Target, a bacterial TIGR02647 family protein: MHLDPELIEELSLLRRISLNLTDEGIDLSSIGDPAMIAAAERLCEKGIISRPDGGQLTDRGREAVEHMKRLFNELSTPLEPI

Starting binder, a nanobody numbered sequentially along its chain: QVQLQESGGGLVQAGGSLRLSCAASGRTSNIYYMGWFRQAPGKEREFVAAVRVDKGTTYNADSVKGRFTISRDNAKNTVSLQMNSLKPEDTAVYYCAALVRNPAQRSSTSYWGQGTQVTVSS

Backbone model:
């Protein structure tokens, strides 16, 4: 199984959201490509964000961000000596 | 595979209105989104509005909600942007964009027009 290009777009968008998360919600206005607008709608359809144009992270979305951060941390950090 | 041509830009006084149009030609049957983006001098290109072709659902950036309306004419593969209550900060080159989806590959391709200048004077 390989990573679909659309899944890669969704991960990239989710990473961007996680780096800019505020109490005021998600602002997608700085997106400069329609592929990322479509990726946001796919995240909404998956219950990750509350509206196709941003809104808020859902509970599922917060869990997804947490798992993604842990995964990226593990991939970026060498194993500690035992 | 898709060509986009914008029209309707120009100079307008603050508070005025303009209507932009974008005509798509070529292999248009697989267009998934059509929309408008803008770029002001010294700034990054930003989202303005889009329509999902199959559902007709529209999306607007917060900065233009209530002022701009995107619409699509299915018969002519044309998308329009009605811009009301224009402000000097709306001054930018406005680009039409289309997203063509390849569901078999789970991928998409973006196509861009050449842009049309909108200038809002105070």
């Amino acid at each position: 199984m390989h990573l679909d290009p659309e899944l890669i777009e969704e991960l990239s968008l989710l990473r961007r959201i996680s780096l800019n998360l505020t109490d005021e919600g998600i602002d997608l206005s700085s997106i400069g490509d329609p592929a990322m607008i479509a990726a946001a709608e796919r995240l909404c359809e998956k219950g990750i964000i509350s509206r196709p144009d941003g809104g808020q992270l859902t509970d599922r979305g917060r869990e997804a961000v947490e798992h993604m951060k842990r995964l990226f941390n593990e991939l970026s950090t060498p194993l500690e000596p035992i | 595979q898709v060509q986009l041509q914008e029209s309707g830009g120009g100079l307008v006084q603050a508070g005025g209105s303009l209507r932009l149009s974008c005509a798509a030609s070529g292999r248009t049957s697989n267009i998934y989104y059509m929309g408008w983006f803008r770029q002001a001098p010294g700034k990054e290109r930003e989202f303005v509005a889009a329509v999902r072709v199959d559902k007709g659902t529209t999306y607007n950036a917060d900065s233009v909600k209530g002022r701009f309306t995107i619409s699509r004419d299915n018969a002519k593969n044309t998308v329009s942007l009605q811009m009301n209550s224009l402000k000097p900060e709306d001054t930018a080159v406005y680009y039409c964009a289309a997203l063509v989806r390849n569901p078999a590959q789970r991928s998409s391709t973006s196509y861009w027009g050449q842009g049309t200048q909108v200038t809002v004077s105070s």

The site comprised the target's acidic N-terminal stretch (Asp4 to Glu9), a loop (Ile26 to Asp33), the following helix (Pro34 to Glu45) and a second loop (Arg51 to Asp53). The nanobody's framework lay against the first loop and the start of the helix, CDR1 and CDR2 met the helix further along, and CDR3 reached the acidic stretch. All structures and binding effects were computed, not measured, and may be mistaken. Each candidate was compared with the template, the best design up to that point.

## Candidate 1: S110T

The predicted effect of S110T on binding was negative. In CDR3, Ser110 had hydrogen-bonded to target Asp33 and packed against Pro34. Threonine kept only the packing, and binder Trp112 also lost touch with Asp33, suggesting that the added methyl group fitted poorly.

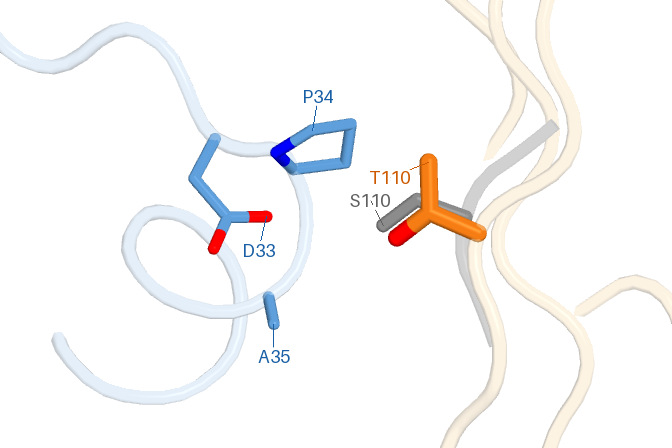
S110T beside target Asp33, Pro34 and Ala35, with the old side chain gray, the new one orange and target residues blue. Here and below, any dashes link polar atoms that lie close in one sampled model; the text goes by what most predictions agree on, which may be fewer bonds.

## Candidate 2: Y59V

The Y59V variant, modelled with the target, appeared to be a stronger binder and became the template. In CDR2, Tyr59 had hydrogen-bonded to target Glu41 and rested on Pro52. Valine packed against target Asp53 instead, while binder Tyr32 picked up a hydrogen bond to Glu41. The smaller side chain may have let the binder settle better against the helix.

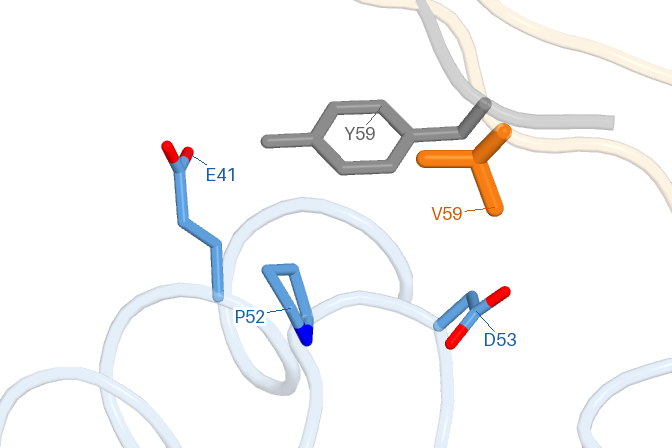
Y59V with target Glu41, Pro52 and Asp53.

## Candidate 3: R106Y

For R106Y, predicted binding was lower. Arg106 in CDR3 had packed against target Asp4 and Glu6, forming a salt bridge with the former and a backbone hydrogen bond with the latter. Tyrosine exchanged all of this for packing on target Pro5, possibly because its rigid ring shifted the loop.

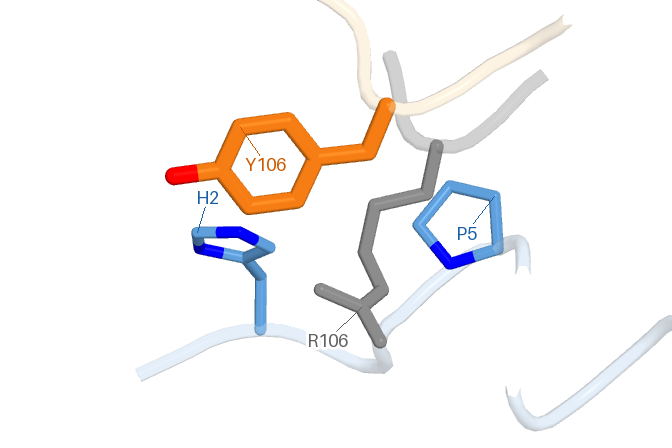
R106Y with target His2 and Pro5, the old binder superposed on the new pose.

## Candidate 4: R101D

With R101D, the complex was expected to form far less readily. Arg101 in CDR3 had formed a salt bridge with target Glu6, despite lying near the positive Arg42. Aspartate placed a negative charge beside Glu6, probably turning attraction into repulsion.

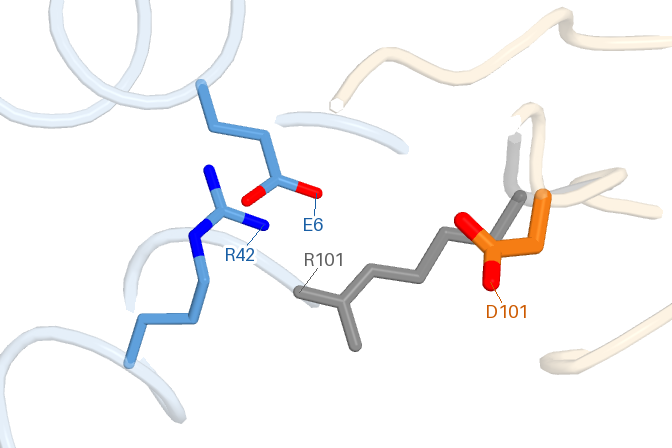
R101D with target Glu6 and Arg42.

## Candidate 5: Y33F

The computed effect of Y33F was positive, and the mutation joined Y59V in the template. In CDR1, Tyr33 had packed on target Ile37 and Ala38 and hydrogen-bonded to Glu41. Phenylalanine, lacking the hydroxyl, packed on Ala38 and Glu41.

Binder Tyr32 switched its hydrogen bond from target Glu41 to Arg42, binder Lys55 gained a salt bridge with target Glu45, and binder Val59 reached target Pro52. These gains apparently outweighed the losses, which included the bond from binder Ser110 to target Asp33.

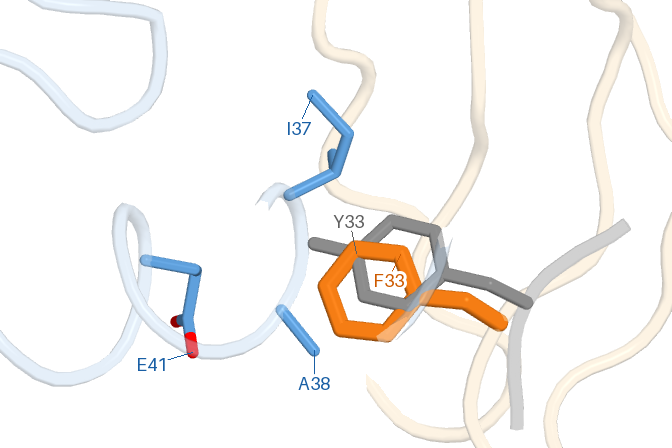
Y33F with target Ile37, Ala38 and Glu41.

## Candidate 6: Y32E

In the model, the Y32E variant appeared to be a much weaker binder. Tyr32 in CDR1 had packed on target Ala38 and hydrogen-bonded to Arg42. Glutamate only grazed Ala38 and formed no salt bridge with Arg42, and binder Lys55 lost its pairing with target Glu45. An acid evidently could not replace the phenolic ring.

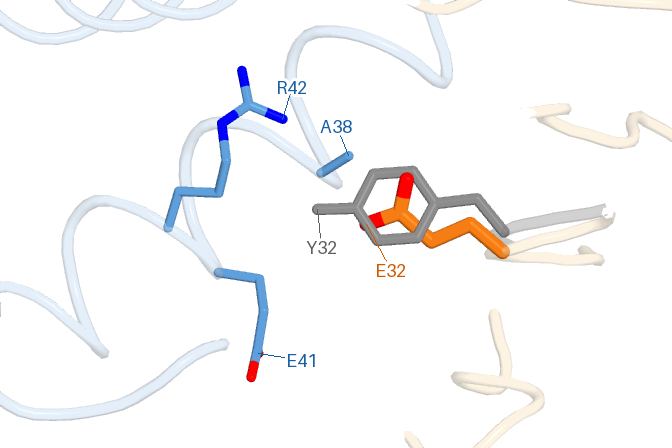
Y32E with target Ala38, Glu41 and Arg42.

## Candidate 7: R101K

Computed binding fell with R101K. Lysine preserved the salt bridge to target Glu6, but binder Arg106 lost its packing and backbone hydrogen bond to that residue. Charge alone seemed insufficient, and arginine's longer reach and flat guanidinium group may have helped position CDR3.

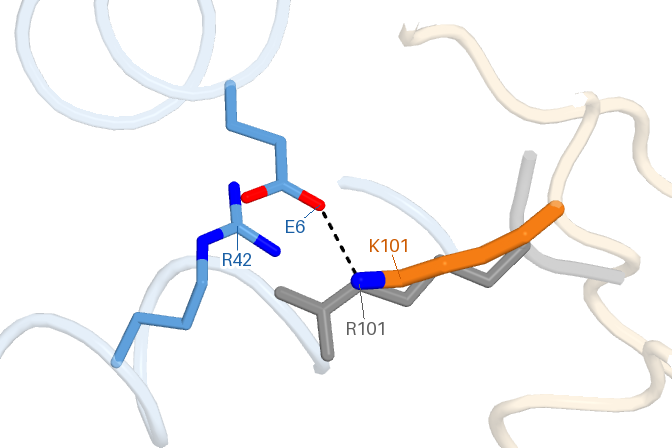
R101K with target Glu6 and Arg42.

## Candidate 8: L99P

After L99P, complex formation was predicted to be far less favorable. Leu99 in CDR3 had packed against target Pro34 and Ala35, whereas the proline variant could not be placed reliably on the target. Proline restricts the backbone and may have distorted the loop, although no contacts were available to support this.

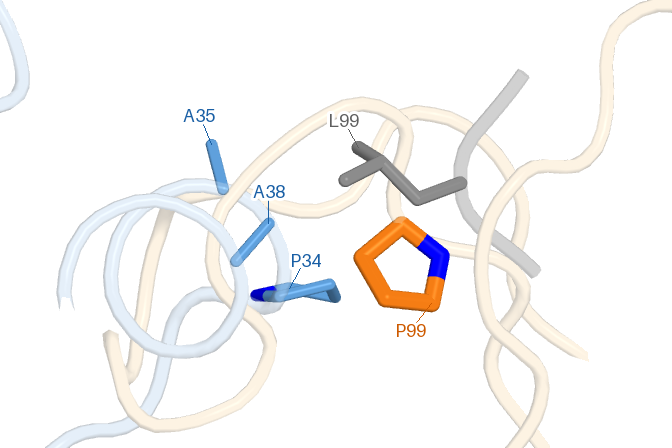
L99P with target Pro34, Ala35 and Ala38, the variant superposed on the template's pose.

## Candidate 9: Y32F

Y32F had a strongly negative effect on predicted binding. Removing the hydroxyl abolished the hydrogen bond to target Arg42, and the ring kept no stable contact, even with Ala38. The hydroxyl therefore seemed to anchor the ring against the helix.

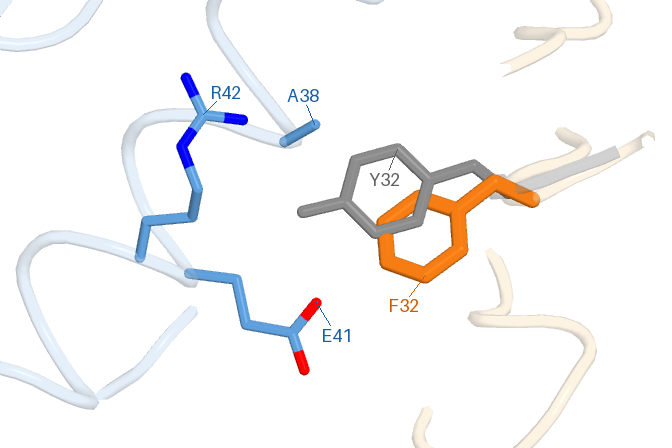
Y32F with target Ala38, Glu41 and Arg42.

## Candidate 10: S110R

The modelled S110R variant seemed about as good a binder as the template, which was retained. Arginine traded serine's packing on target Pro34 for a salt bridge with Asp33. Binder Ala97 gained contact with Pro34 while binder Leu99 lost it, so the changes may have cancelled out.

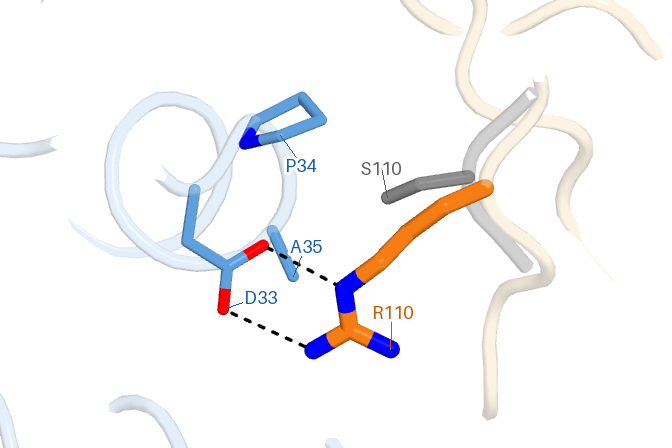
S110R with target Asp33, Pro34 and Ala35.

## Candidate 11: S108D

For S108D, binding was predicted to be lower. Ser108 in CDR3 had only brushed target Glu9 and Ala35. Aspartate brought a negative charge close to target Glu6 and Glu9, and binder Arg106 stopped packing on Glu6, consistent with repulsion from the acidic stretch.

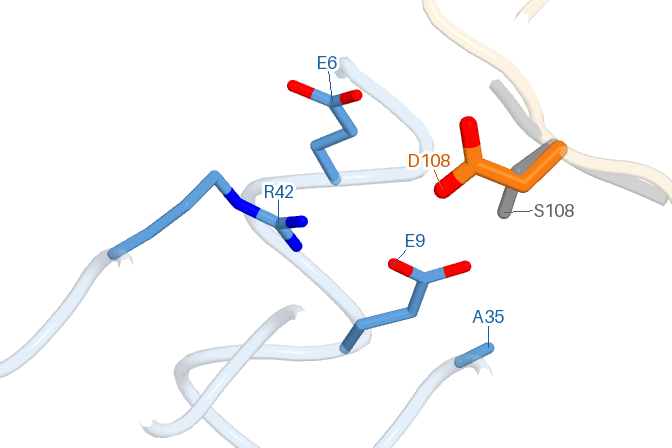
S108D with target Glu6, Glu9, Ala35 and Arg42.

## Candidate 12: R106L

With R106L, the complex was expected to form about as readily, and the template was unchanged. Leucine gave up the salt bridge to target Asp4 but kept the packing on Asp4 and Glu6 and the backbone hydrogen bond to Glu6. Since tyrosine had lost these as well, packing and backbone pairing appeared to matter more here than charge.

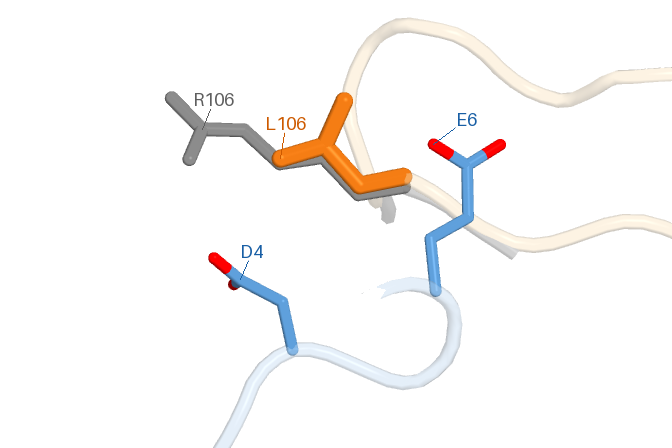
R106L with target Asp4 and Glu6.

## Candidate 13: R101N

The modelled effect of R101N on binding was negative. The short, neutral asparagine made only marginal contact with target Glu6, where arginine had formed a salt bridge, and binder Tyr32 lost its hydrogen bond to target Arg42. The penalty was milder than with aspartate, plausibly because no opposing acid was introduced.

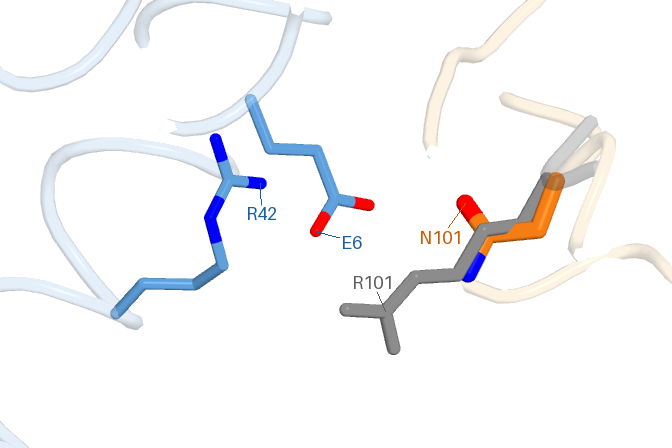
R101N with target Glu6 and Arg42.

## Candidate 14: R101Y

The R101Y variant was predicted to be a much weaker binder. It had no reliable docked arrangement, so contacts could not explain the result. A bulky, uncharged ring would, however, be unable to reproduce arginine's salt bridge with target Glu6.

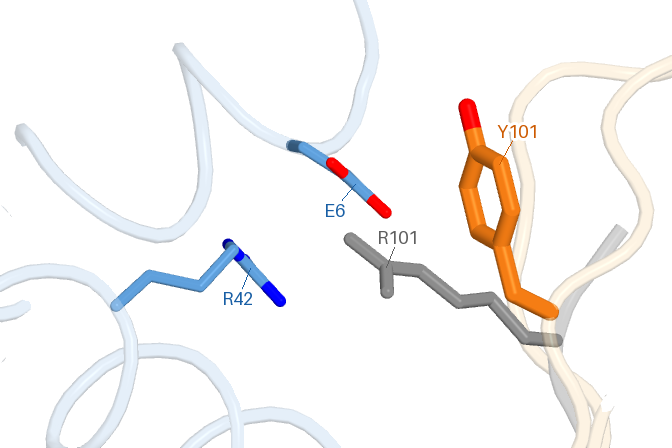
R101Y with target Glu6 and Arg42.

## Candidate 15: L99Y

Predicted binding dropped sharply with L99Y. Tyrosine retained leucine's packing on target Pro34 and Ala35, extended it to Ala38 and hydrogen-bonded to Glu9. However, binder Tyr32 lost its hold on target Ala38 and Arg42, and binder Arg106 lost its backbone bond to target Glu6. The larger ring seemed to gain contacts by displacing more valuable ones.

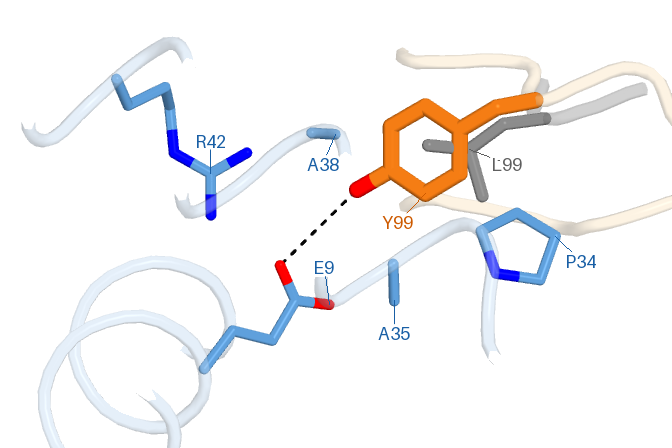
L99Y with target Glu9, Pro34, Ala35, Ala38 and Arg42.

## Candidate 16: Y32L

After Y32L, the complex was expected to form far less readily. Leucine made no lasting contact where tyrosine had engaged target Ala38 and Arg42, and a new salt bridge between binder Asp62 and target Arg51 did not compensate. As with phenylalanine, a purely hydrophobic side chain appeared inadequate.

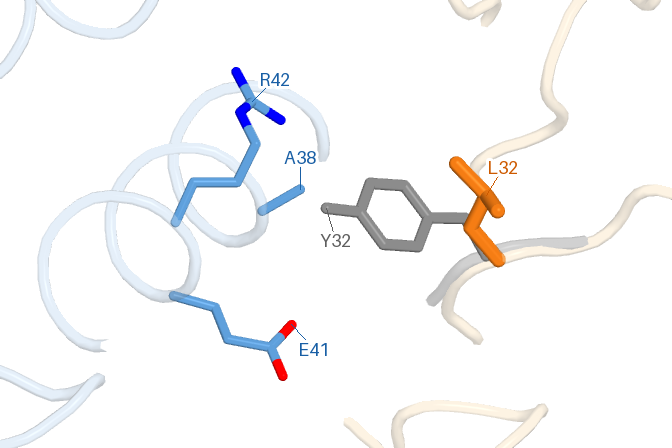
Y32L with target Ala38, Glu41 and Arg42.

## Candidate 17: L99I

L99I had a negative effect on computed binding. Isoleucine kept contact with target Pro34 but moved from Ala35 to Ala38. Binder Ser108 gained a hydrogen bond to target Glu6, while binder Tyr32 lost its bond to target Arg42. Because the two isomers differ in branching, shape appeared to matter beyond hydrophobicity.

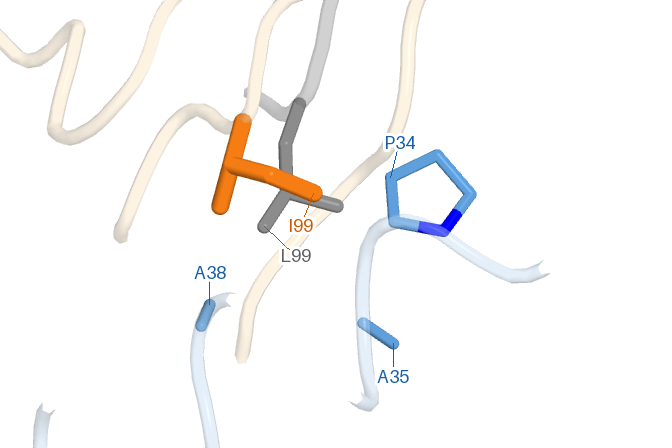
L99I with target Pro34, Ala35 and Ala38.

## Candidate 18: L99F

When modelled, the L99F variant appeared to bind much more weakly. No dependable pose replaced the one in which leucine had rested on target Pro34 and Ala35. The cause was thus uncertain, although the similar result with tyrosine suggested too little room for an aromatic ring.

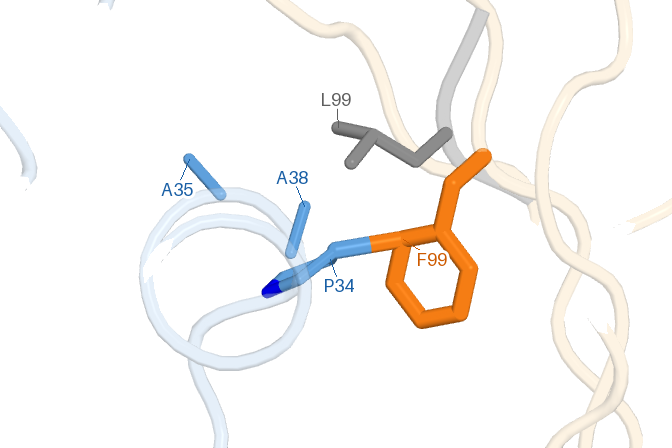
L99F with target Pro34, Ala35 and Ala38.

## Candidate 19: L99N

For L99N, expected binding was lower. Asparagine left target Pro34 and Ala35 and packed on Ala38, while binder Tyr32 packed against target Arg42 instead of hydrogen-bonding to it. A polar amide was probably a poor match for the nonpolar start of the helix.

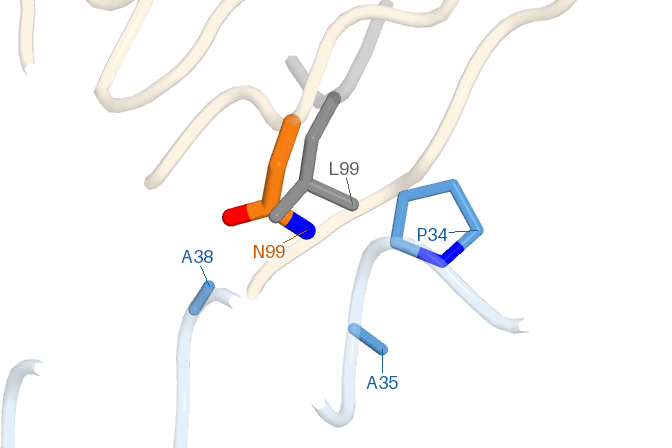
L99N with target Pro34, Ala35 and Ala38.

## Final design and target preferences

The best design was candidate 5, carrying Y33F and Y59V. It was predicted to bind far better than the starting nanobody, with moderate confidence in the modelled interface.

Final sequence: QVQLQESGGGLVQAGGSLRLSCAASGRTSNIYFMGWFRQAPGKEREFVAAVRVDKGTTVNADSVKGRFTISRDNAKNTVSLQMNSLKPEDTAVYYCAALVRNPAQRSSTSYWGQGTQVTVSS

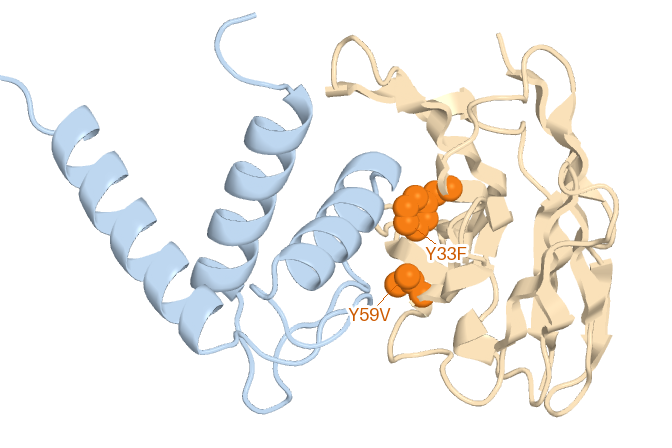
The final complex, with the target pale blue, the binder pale orange and the side chains that differ from the start shown as orange spheres.

The predictions favored a close fit along the target helix: binder Leu99 on Pro34 and Ala35, binder Phe33 on Ala38 and Glu41, and binder Tyr32 with its hydroxyl bonded to Arg42. Valine was preferred to tyrosine at binder position 59, beside target Pro52 and Asp53. At the acidic stretch, they favored arginine at binder position 101, paired with target Glu6. Binder position 106 accepted arginine or leucine, both of which kept the backbone bond to Glu6, and position 110 accepted serine or arginine.

Other contacts were present but not tested by mutation. Framework Phe37, Arg45, Phe47 and Trp112 held the target between Leu28 and Ile37, and binder Arg52, Lys55 and Lys65 paired with target acids among Glu41, Glu45 and Asp53.

The predictions disfavored acids at binder positions 101 and 108, tyrosine at 106, threonine at 110 and every replacement tried for Tyr32, Leu99 or Arg101, especially proline or an aromatic ring at 99.